# Mutating a helical minibinder against a PTS IIA subunit

The target was the lactose/cellobiose-specific IIA subunit of a bacterial phosphotransferase system, which couples sugar uptake to phosphorylation.

Target sequence: MTYDELSEYAMQIIANSGMSRSSSMQAIQFAKKGNFEKVEECMKEADKYFLEAHEIQTDLIVKETSSEEKIILNLIMVHAQDHLTMALLTKDLAKEIIELHKK

Starting binder, 85 residues: GARAWLRRLGSKEGVERVFEIILESLADFHREVTAEIRALERGEGAEGMTEEERRAEIRILRTERRELRRLTRKARRTLREVRAQ

Predicted starting complex, target first:
């Protein structure tokens, strides 16, 4: 896998992670307004984008374990992993904040 | 390319949102790498390094920053192409 091919996967992880974080933050805003129908929609969207980002990472792990394909890490892929972790954390924290607004 | 991204996301607005996210992330990372280079140039975070090791690390970071700038230009071109659709 070339540097540019790996960077394309990294950008996809960054994009999907960013959309997940954005959806989680939007869910918090709807919870502040009491609109829990929109909260549910936003959190489903956050889950969807997070799973898409994680699936890209999983696909790379599968390719790495293949005898026919070697992956050489680059700094943008390392950066992309940070975004994936932040998306998961933001989603988990958003759920807690949303529960606080239901009470 | 622009066409592939439009097919994947199904709308111009969707691709614009994606590339705005990507470009912001790349800019943040560029600032982080630049800050690390400057810290090493000042000798910060170089405890236990020889002068040769410190210079080598700076060279590596500068190379990666150059590639990061190239990727940023590529992403900007894609966004421009999408906006022209």
């Amino acid at each position: 896998m070339t540097y540019d091919e790996l960077s394309e996967y990294a950008m996809q992880i960054i994009a999907n992670s960013g959309m997940s974080r954005s959806s989680s933050m939007q869910a918090i805003q709807f919870a502040k307004k009491g609109n829990f129908e929109k909260v549910e929609e936003c959190m489903k969207e956050a889950d969807k984008y997070f799973l898409e980002a994680h699936e890209i990472q999983t696909d790379l792990i599968v390719k790495e374990t293949s005898s026919e394909e070697k992956i050489i890490l680059n700094l943008i892929m390392v950066h992309a992993q940070d975004h994936l972790t932040m998306a998961l954390l933001t989603k988990d924290l958003a759920k807690e904040i949303i529960e606080l607004h239901k009470k | 390319g622009a066409r592939a991204w439009l097919r994947r996301l199904g709308s111009k607005e969707g691709v614009e949102r994606v590339f705005e996210i990507i470009l912001e992330s790349l800019a943040d990372f560029h600032r982080e790498v630049t800050a690390e280079i400057r810290a090493l140039e000042r000798g910060e975070g170089a405890e236990g390094m020889t002068e040769e090791e410190r210079r080598a690390e700076i060279r590596i970071l500068r190379t990666e920053r150059r590639e990061l700038r190239r990727l940023t230009r590529k992403a900007r071109r894609t966004l421009r192409e999408v906006r022209a659709q």

The site was mostly helical. The target's first helix ran from Y3 and the acidic D4 and E8 into a nonpolar stretch of M11, I14, A15, G18 and M19, and a neighbouring helix added L75, I76, H79 and H83. The binder met this surface with three helices.

Every structure and binding effect described here was computed, not measured. Each mutant was made from, and compared with, the best design up to that point, the working design.

## 1. L26G

Binder L26, on helix 2, only grazed target I76. By the model's reckoning, L26G was a weaker binder than the starting design, and it could not be placed reliably. With so little contact to lose, the likelier cost was glycine's flexibility loosening the helix.

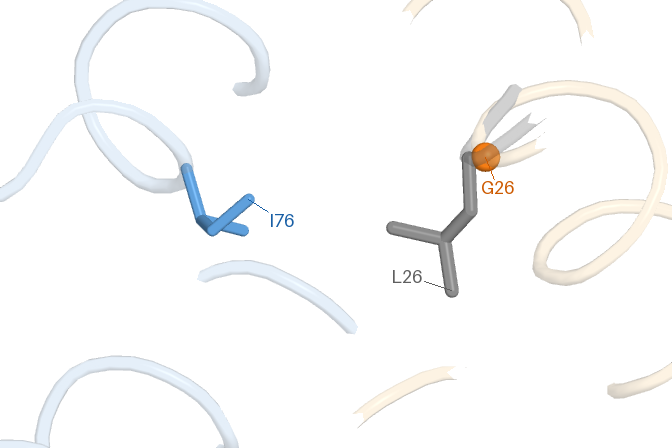
L26G beside target I76, with the old side chain in gray, the new residue in orange and the target's in blue. These views use one predicted model apiece and draw its polar contacts as dashes; the discussion ignores those that don't recur across predictions.

## 2. F29L

Binder F29, on helix 2, lay against target L75, I76 and H79. The F29L mutation boosted predicted affinity and entered the working design. Leucine kept the same partners, while binder S25 gained contact with target I14 and binder L71 with target Y3, although binder E64 lost its hydrogen bond to that tyrosine. The smaller hydrophobe probably let the helices settle more snugly.

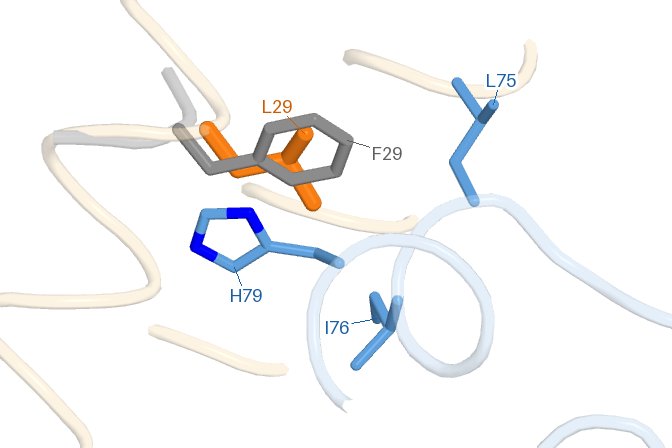
F29L with target L75, I76 and H79.

## 3. E67V

Binder E67, on helix 3, rested on target Y3. With E67V, the binder was predicted to be far looser than the working design, and no dependable complex emerged. Valine's β-branch suits helices poorly, and this position may also prefer a polar group.

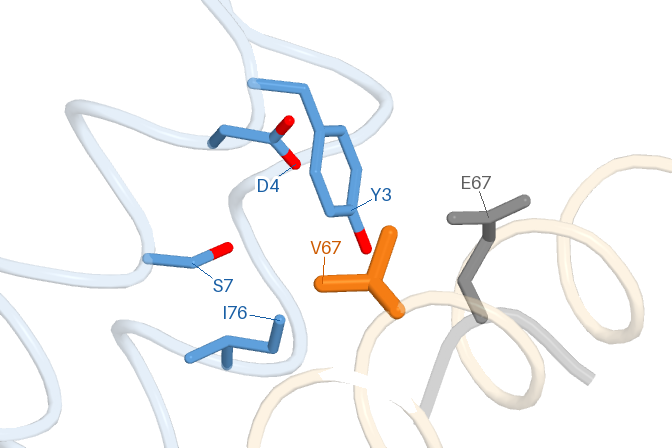
E67V with target Y3, D4, S7 and I76.

## 4. I21N

Binder I21, on helix 2, covered target I14, G18 and M19. Carrying I21N, the binder was expected to attach far less firmly, and its position became uncertain. Target G18 leaves room for a bulky hydrophobe, and asparagine would presumably fill that space badly while burying an unpaired amide.

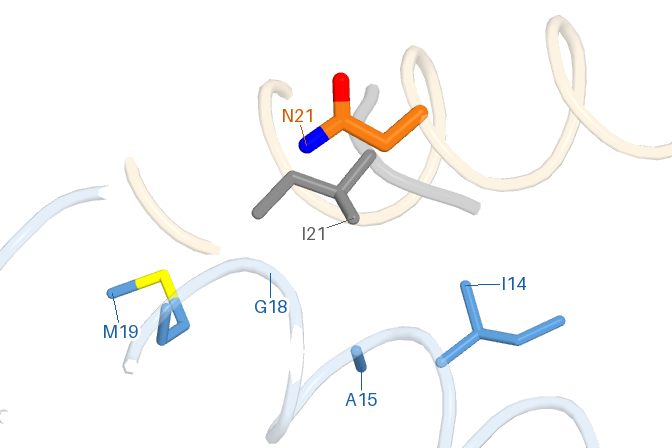
I21N with target I14, A15, G18 and M19.

## 5. E67L/R70Q

Binder E67 touched target Y3, and binder R70, a turn further along, formed a salt bridge with target D4. The model judged E67L/R70Q a far weaker binder and found no convincing placement. Lost polarity at 67 or lost charge at 70 could have been responsible, but this mutant did not separate them.

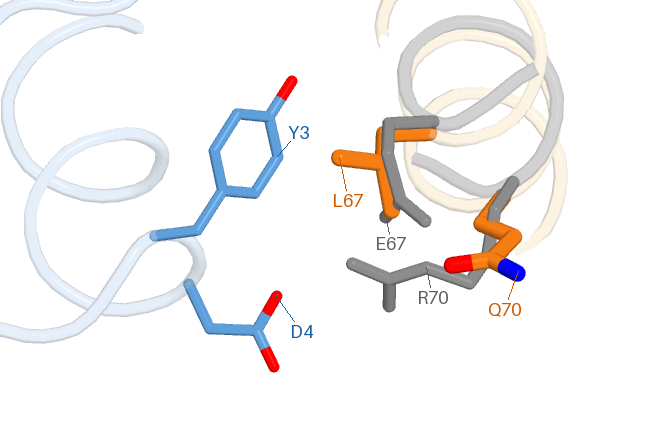
E67L/R70Q with target Y3 and D4.

## 6. I22K

Binder I22, on helix 2, sat against target M11 and A15. The I22K mutation severely compromised predicted affinity, leaving no trustworthy binding mode. Lysine probably brought a charge onto a nonpolar patch that could not compensate for its lost water.

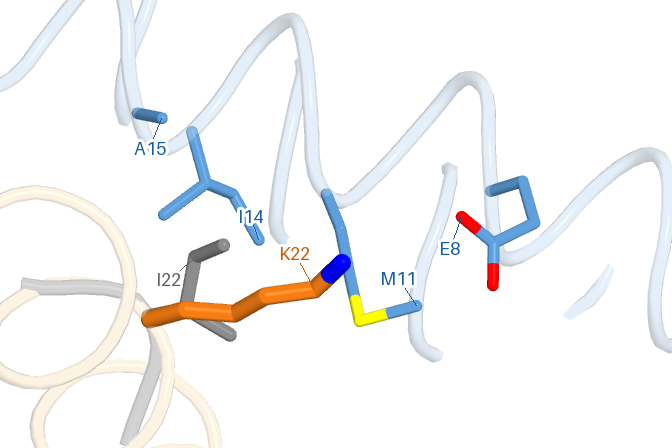
I22K, superimposed on the earlier design's pose, with target E8, M11, I14 and A15.

## 7. R70K

Binder R70 paired with target D4. R70K gave a looser binder in the prediction, with no well-defined complex. Charge alone seemed insufficient, perhaps because arginine reaches further and can engage both carboxylate oxygens.

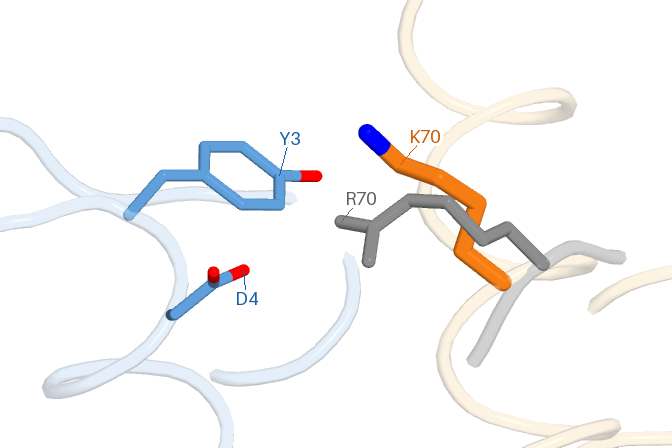
R70K with target Y3 and D4.

## 8. G48D

Binder G48 lay in a loop, with no persistent target contact. Carrying G48D, the binder was expected to attach about as firmly as before. The aspartate found no partner either, and the mutation was not kept.

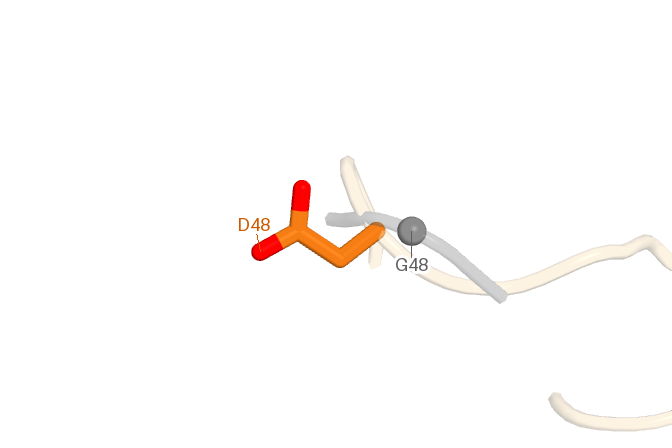
G48D, with no target residue near enough to draw.

## 9. L9Y

Binder L9, on helix 1, had no regular partner on the target. By the model's reckoning, L9Y was a far stronger binder, and it became the working design. The tyrosine hydrogen-bonded to target N16. Its length and hydroxyl probably anchored helix 1 to a polar edge that leucine could not use.

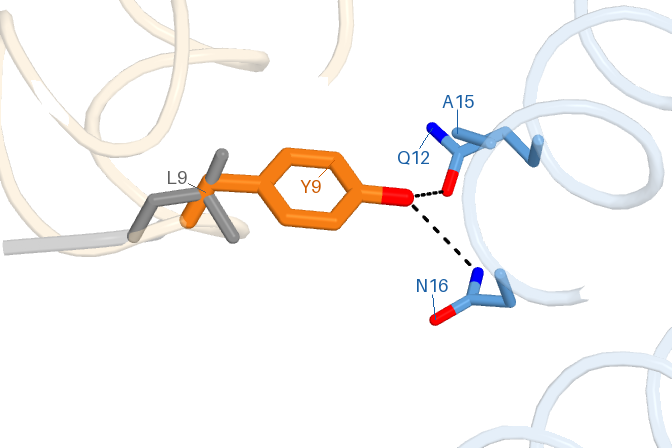
L9Y with target Q12, A15 and N16.

## 10. E67N

Binder E67 still leaned on target Y3. The E67N mutation left predicted affinity essentially unchanged, and the working design stayed as it was. Asparagine preserved the contact. Set beside E67V, this suggested that the negative charge was dispensable if the side chain stayed polar.

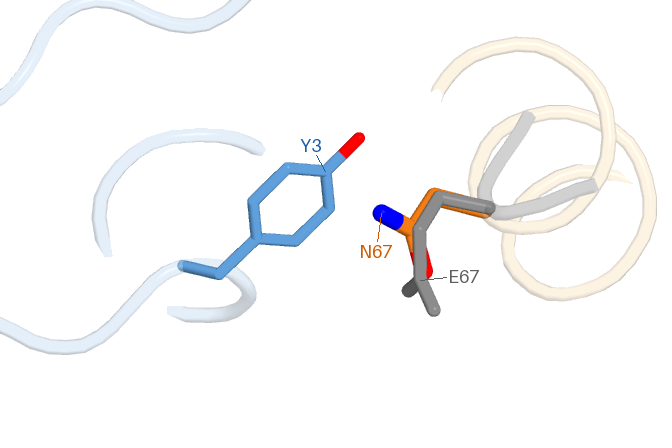
E67N with target Y3.

## 11. E51D

Binder E51, on helix 3, made no lasting contact with the target. E51D was modelled as about as tight a binder as the working design and was not retained. The shorter acid likewise stayed out of the interface.

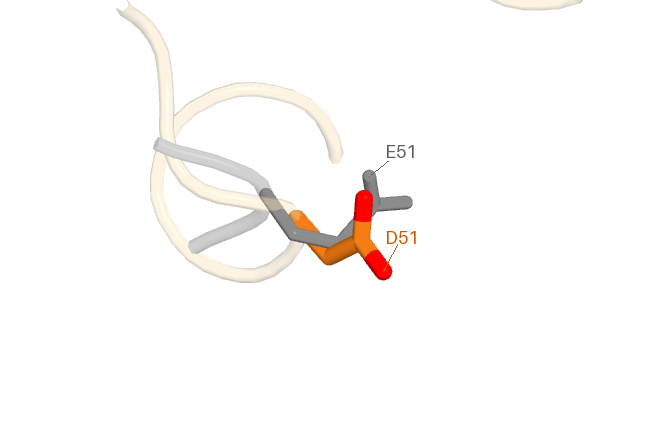
E51D, with no target residue within drawing range.

## 12. V33R

Binder V33, on helix 2, just brushed target L75. Carrying V33R, the binder was predicted to attach far less firmly and could not be positioned with confidence. That slight contact hardly explained the loss, though a long, charged side chain may have crowded the hydrophobic edge or disturbed the binder's fold.

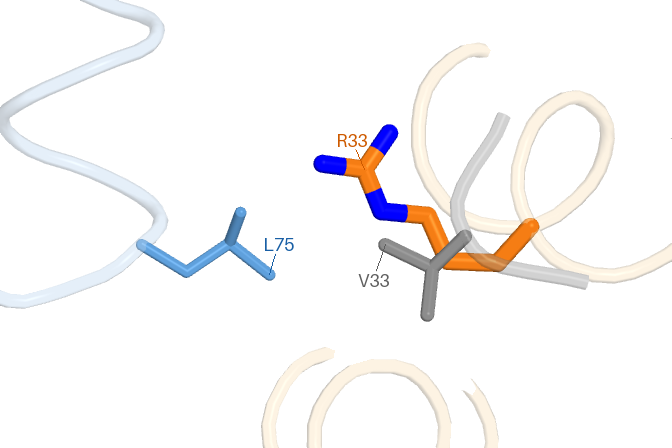
V33R with target L75.

## 13. V18M

Binder V18, on helix 2, contacted target A15 and M19. The model rated V18M a stronger binder, and it was carried forward. Methionine kept both partners. Binder W5 gained target A15, binder R8 traded packing against target Q12 for a salt bridge with target E52, and binder L68 left target I76. The longer, flexible side chain may have allowed helix 1 to seat better.

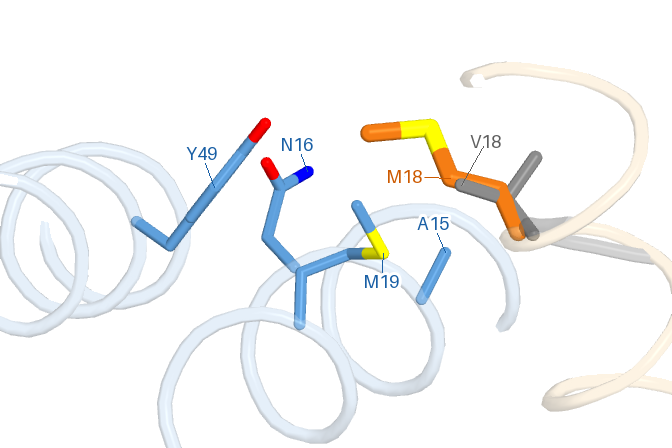
V18M with target A15, N16, M19 and Y49.

## 14. L26A

Binder L26 by now lay against target I76. The L26A mutation roughly spared predicted affinity, and leucine stayed. Alanine gave up the contact, while binder L71 shifted from target Y3 to target M11. Since helix-friendly alanine sufficed, glycine's earlier penalty probably came from the backbone.

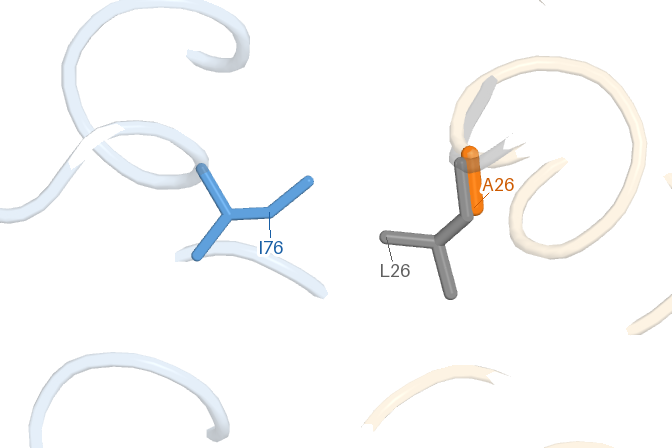
L26A with target I76.

## 15. I60Y/E67N

On binder helix 3, I60 had no consistent target contact, and E67 touched target Y3. I60Y/E67N was computed to be a tighter binder, and both mutations joined the working design. Binder Y60 only skimmed target L75, and binder N67 stayed on target Y3. Between them, binder E64 gained packing and a hydrogen bond with target Y3, plus a hydrogen bond to the backbone of target L75, which plausibly explained the gain. E67N alone had been neutral in an earlier background, but I60Y was never tested alone, so the credit stayed with the pair.

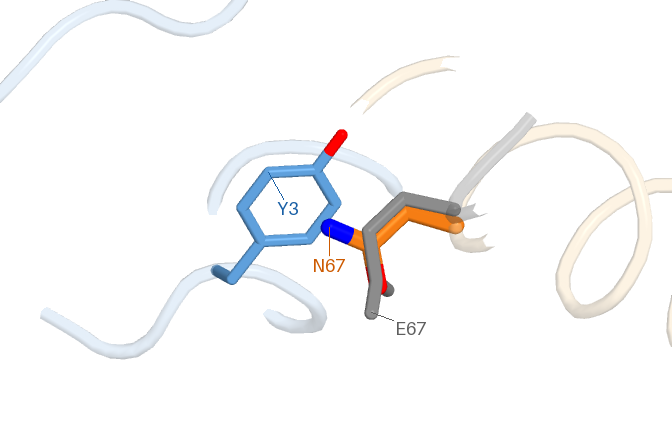
The E67N mutation of I60Y/E67N, with target Y3.

## 16. R42E

Binder R42, on helix 2, did not steadily engage the target. Carrying R42E, the binder was expected to attach with about equal firmness, and the mutation was set aside. Glutamate also had no target partner, which probably explained why reversing the charge mattered so little.

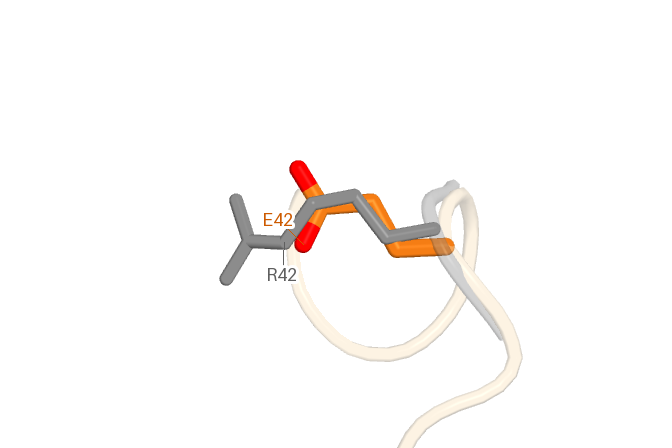
R42E, with no target residue close enough to show.

## 17. W5F

Binder W5, on helix 1, spread across target M11, Q12 and A15. By the model's reckoning, W5F was a weaker binder than the working design. Phenylalanine retained only target Q12, its ring apparently too small to span the patch as the indole had.

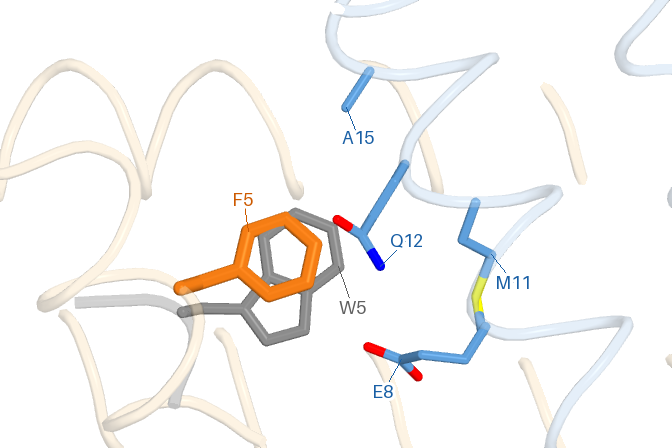
W5F with target E8, M11, Q12 and A15.

## 18. M18W

Binder M18 lay over target A15 and M19. The M18W mutation sharply compromised predicted affinity. Tryptophan abandoned target M19 and covered target M11, Q12 and A15, while binder W5 lost the latter two and binder R8 lost its hydrogen bond to target Q12. The two indoles seemed to compete for one patch, and a salt bridge gained between binder K74 and target E8 did not compensate.

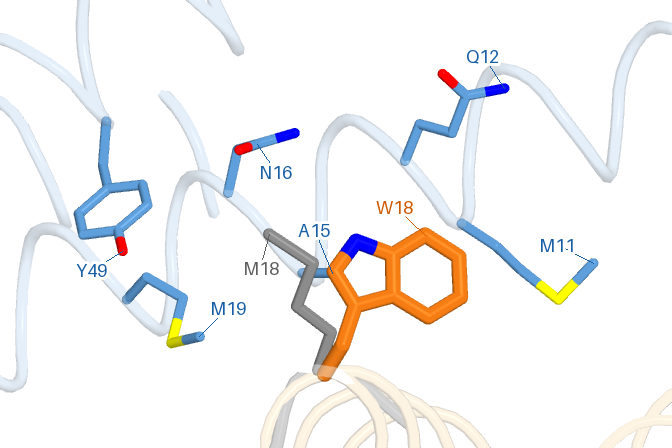
M18W with target M11, Q12, A15, N16, M19 and Y49.

## 19. I22Y/N67S

Binder I22 touched target M11 and A15, and binder N67 touched target Y3. I22Y/N67S was predicted to be a looser binder than the working design. Serine kept its partner, while tyrosine met target M11, I14 and I76. Binder F19, I21 and L71 gained contacts, but binder W5 lost target A15 and binder E64 lost its packing against target Y3. The bulky ring may have shifted the interface, though neither mutation was isolated.

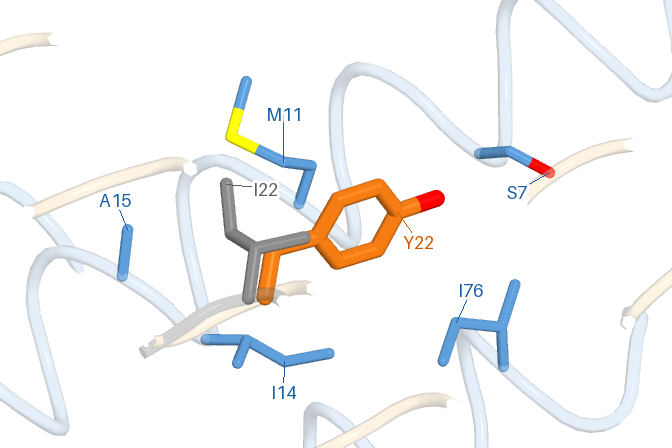
The I22Y mutation of I22Y/N67S, with target S7, M11, I14, A15 and I76.

## The final design and what the target wants

The best design was mutant 15, which carried L9Y/V18M/F29L/I60Y/E67N. It was predicted to bind far better than the start, with a confidently modelled interface.

Final sequence: GARAWLRRYGSKEGVERMFEIILESLADLHREVTAEIRALERGEGAEGMTEEERRAEIRYLRTERRNLRRLTRKARRTLREVRAQ

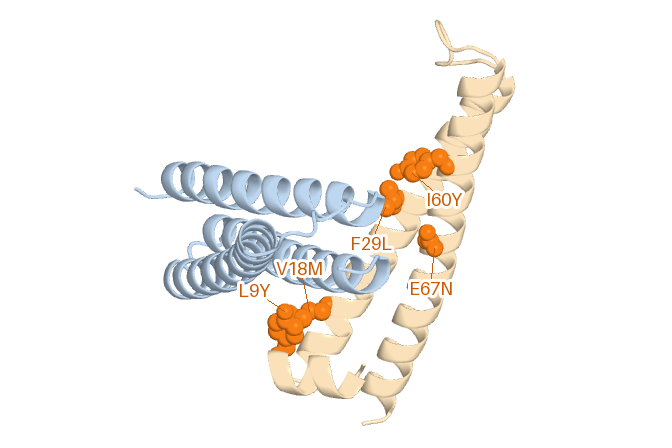
The final complex, with the target in pale blue, the binder in pale orange and side chains that differ from the start as orange spheres.

The predictions favored a hydrophobic stripe along binder helix 2: methionine at 18 over target A15 and M19, isoleucine at 21 over target G18, isoleucine at 22 against target M11, and leucine rather than phenylalanine at 29 against target L75, I76 and H79. Within that stripe, binder S25 hydrogen-bonded to target H79 and H83, although it was never varied.

On binder helix 1, they favored a broad tryptophan at 5 and a tyrosine at 9, which in the final complex hydrogen-bonded to target Q12 and N16. On helix 3, they favored arginine at 70 for target D4 and a polar residue at 67 beside target Y3, with the Y60/N67 pair accompanying a better-connected binder E64.

They disfavored polar or charged groups at binder positions 21 and 22, arginine at 33, glycine at 26, valine at 67, and a tryptophan at 18 that intruded on its neighbour's patch. Mutations outside the interface, at 42, 48 and 51, made little predicted difference.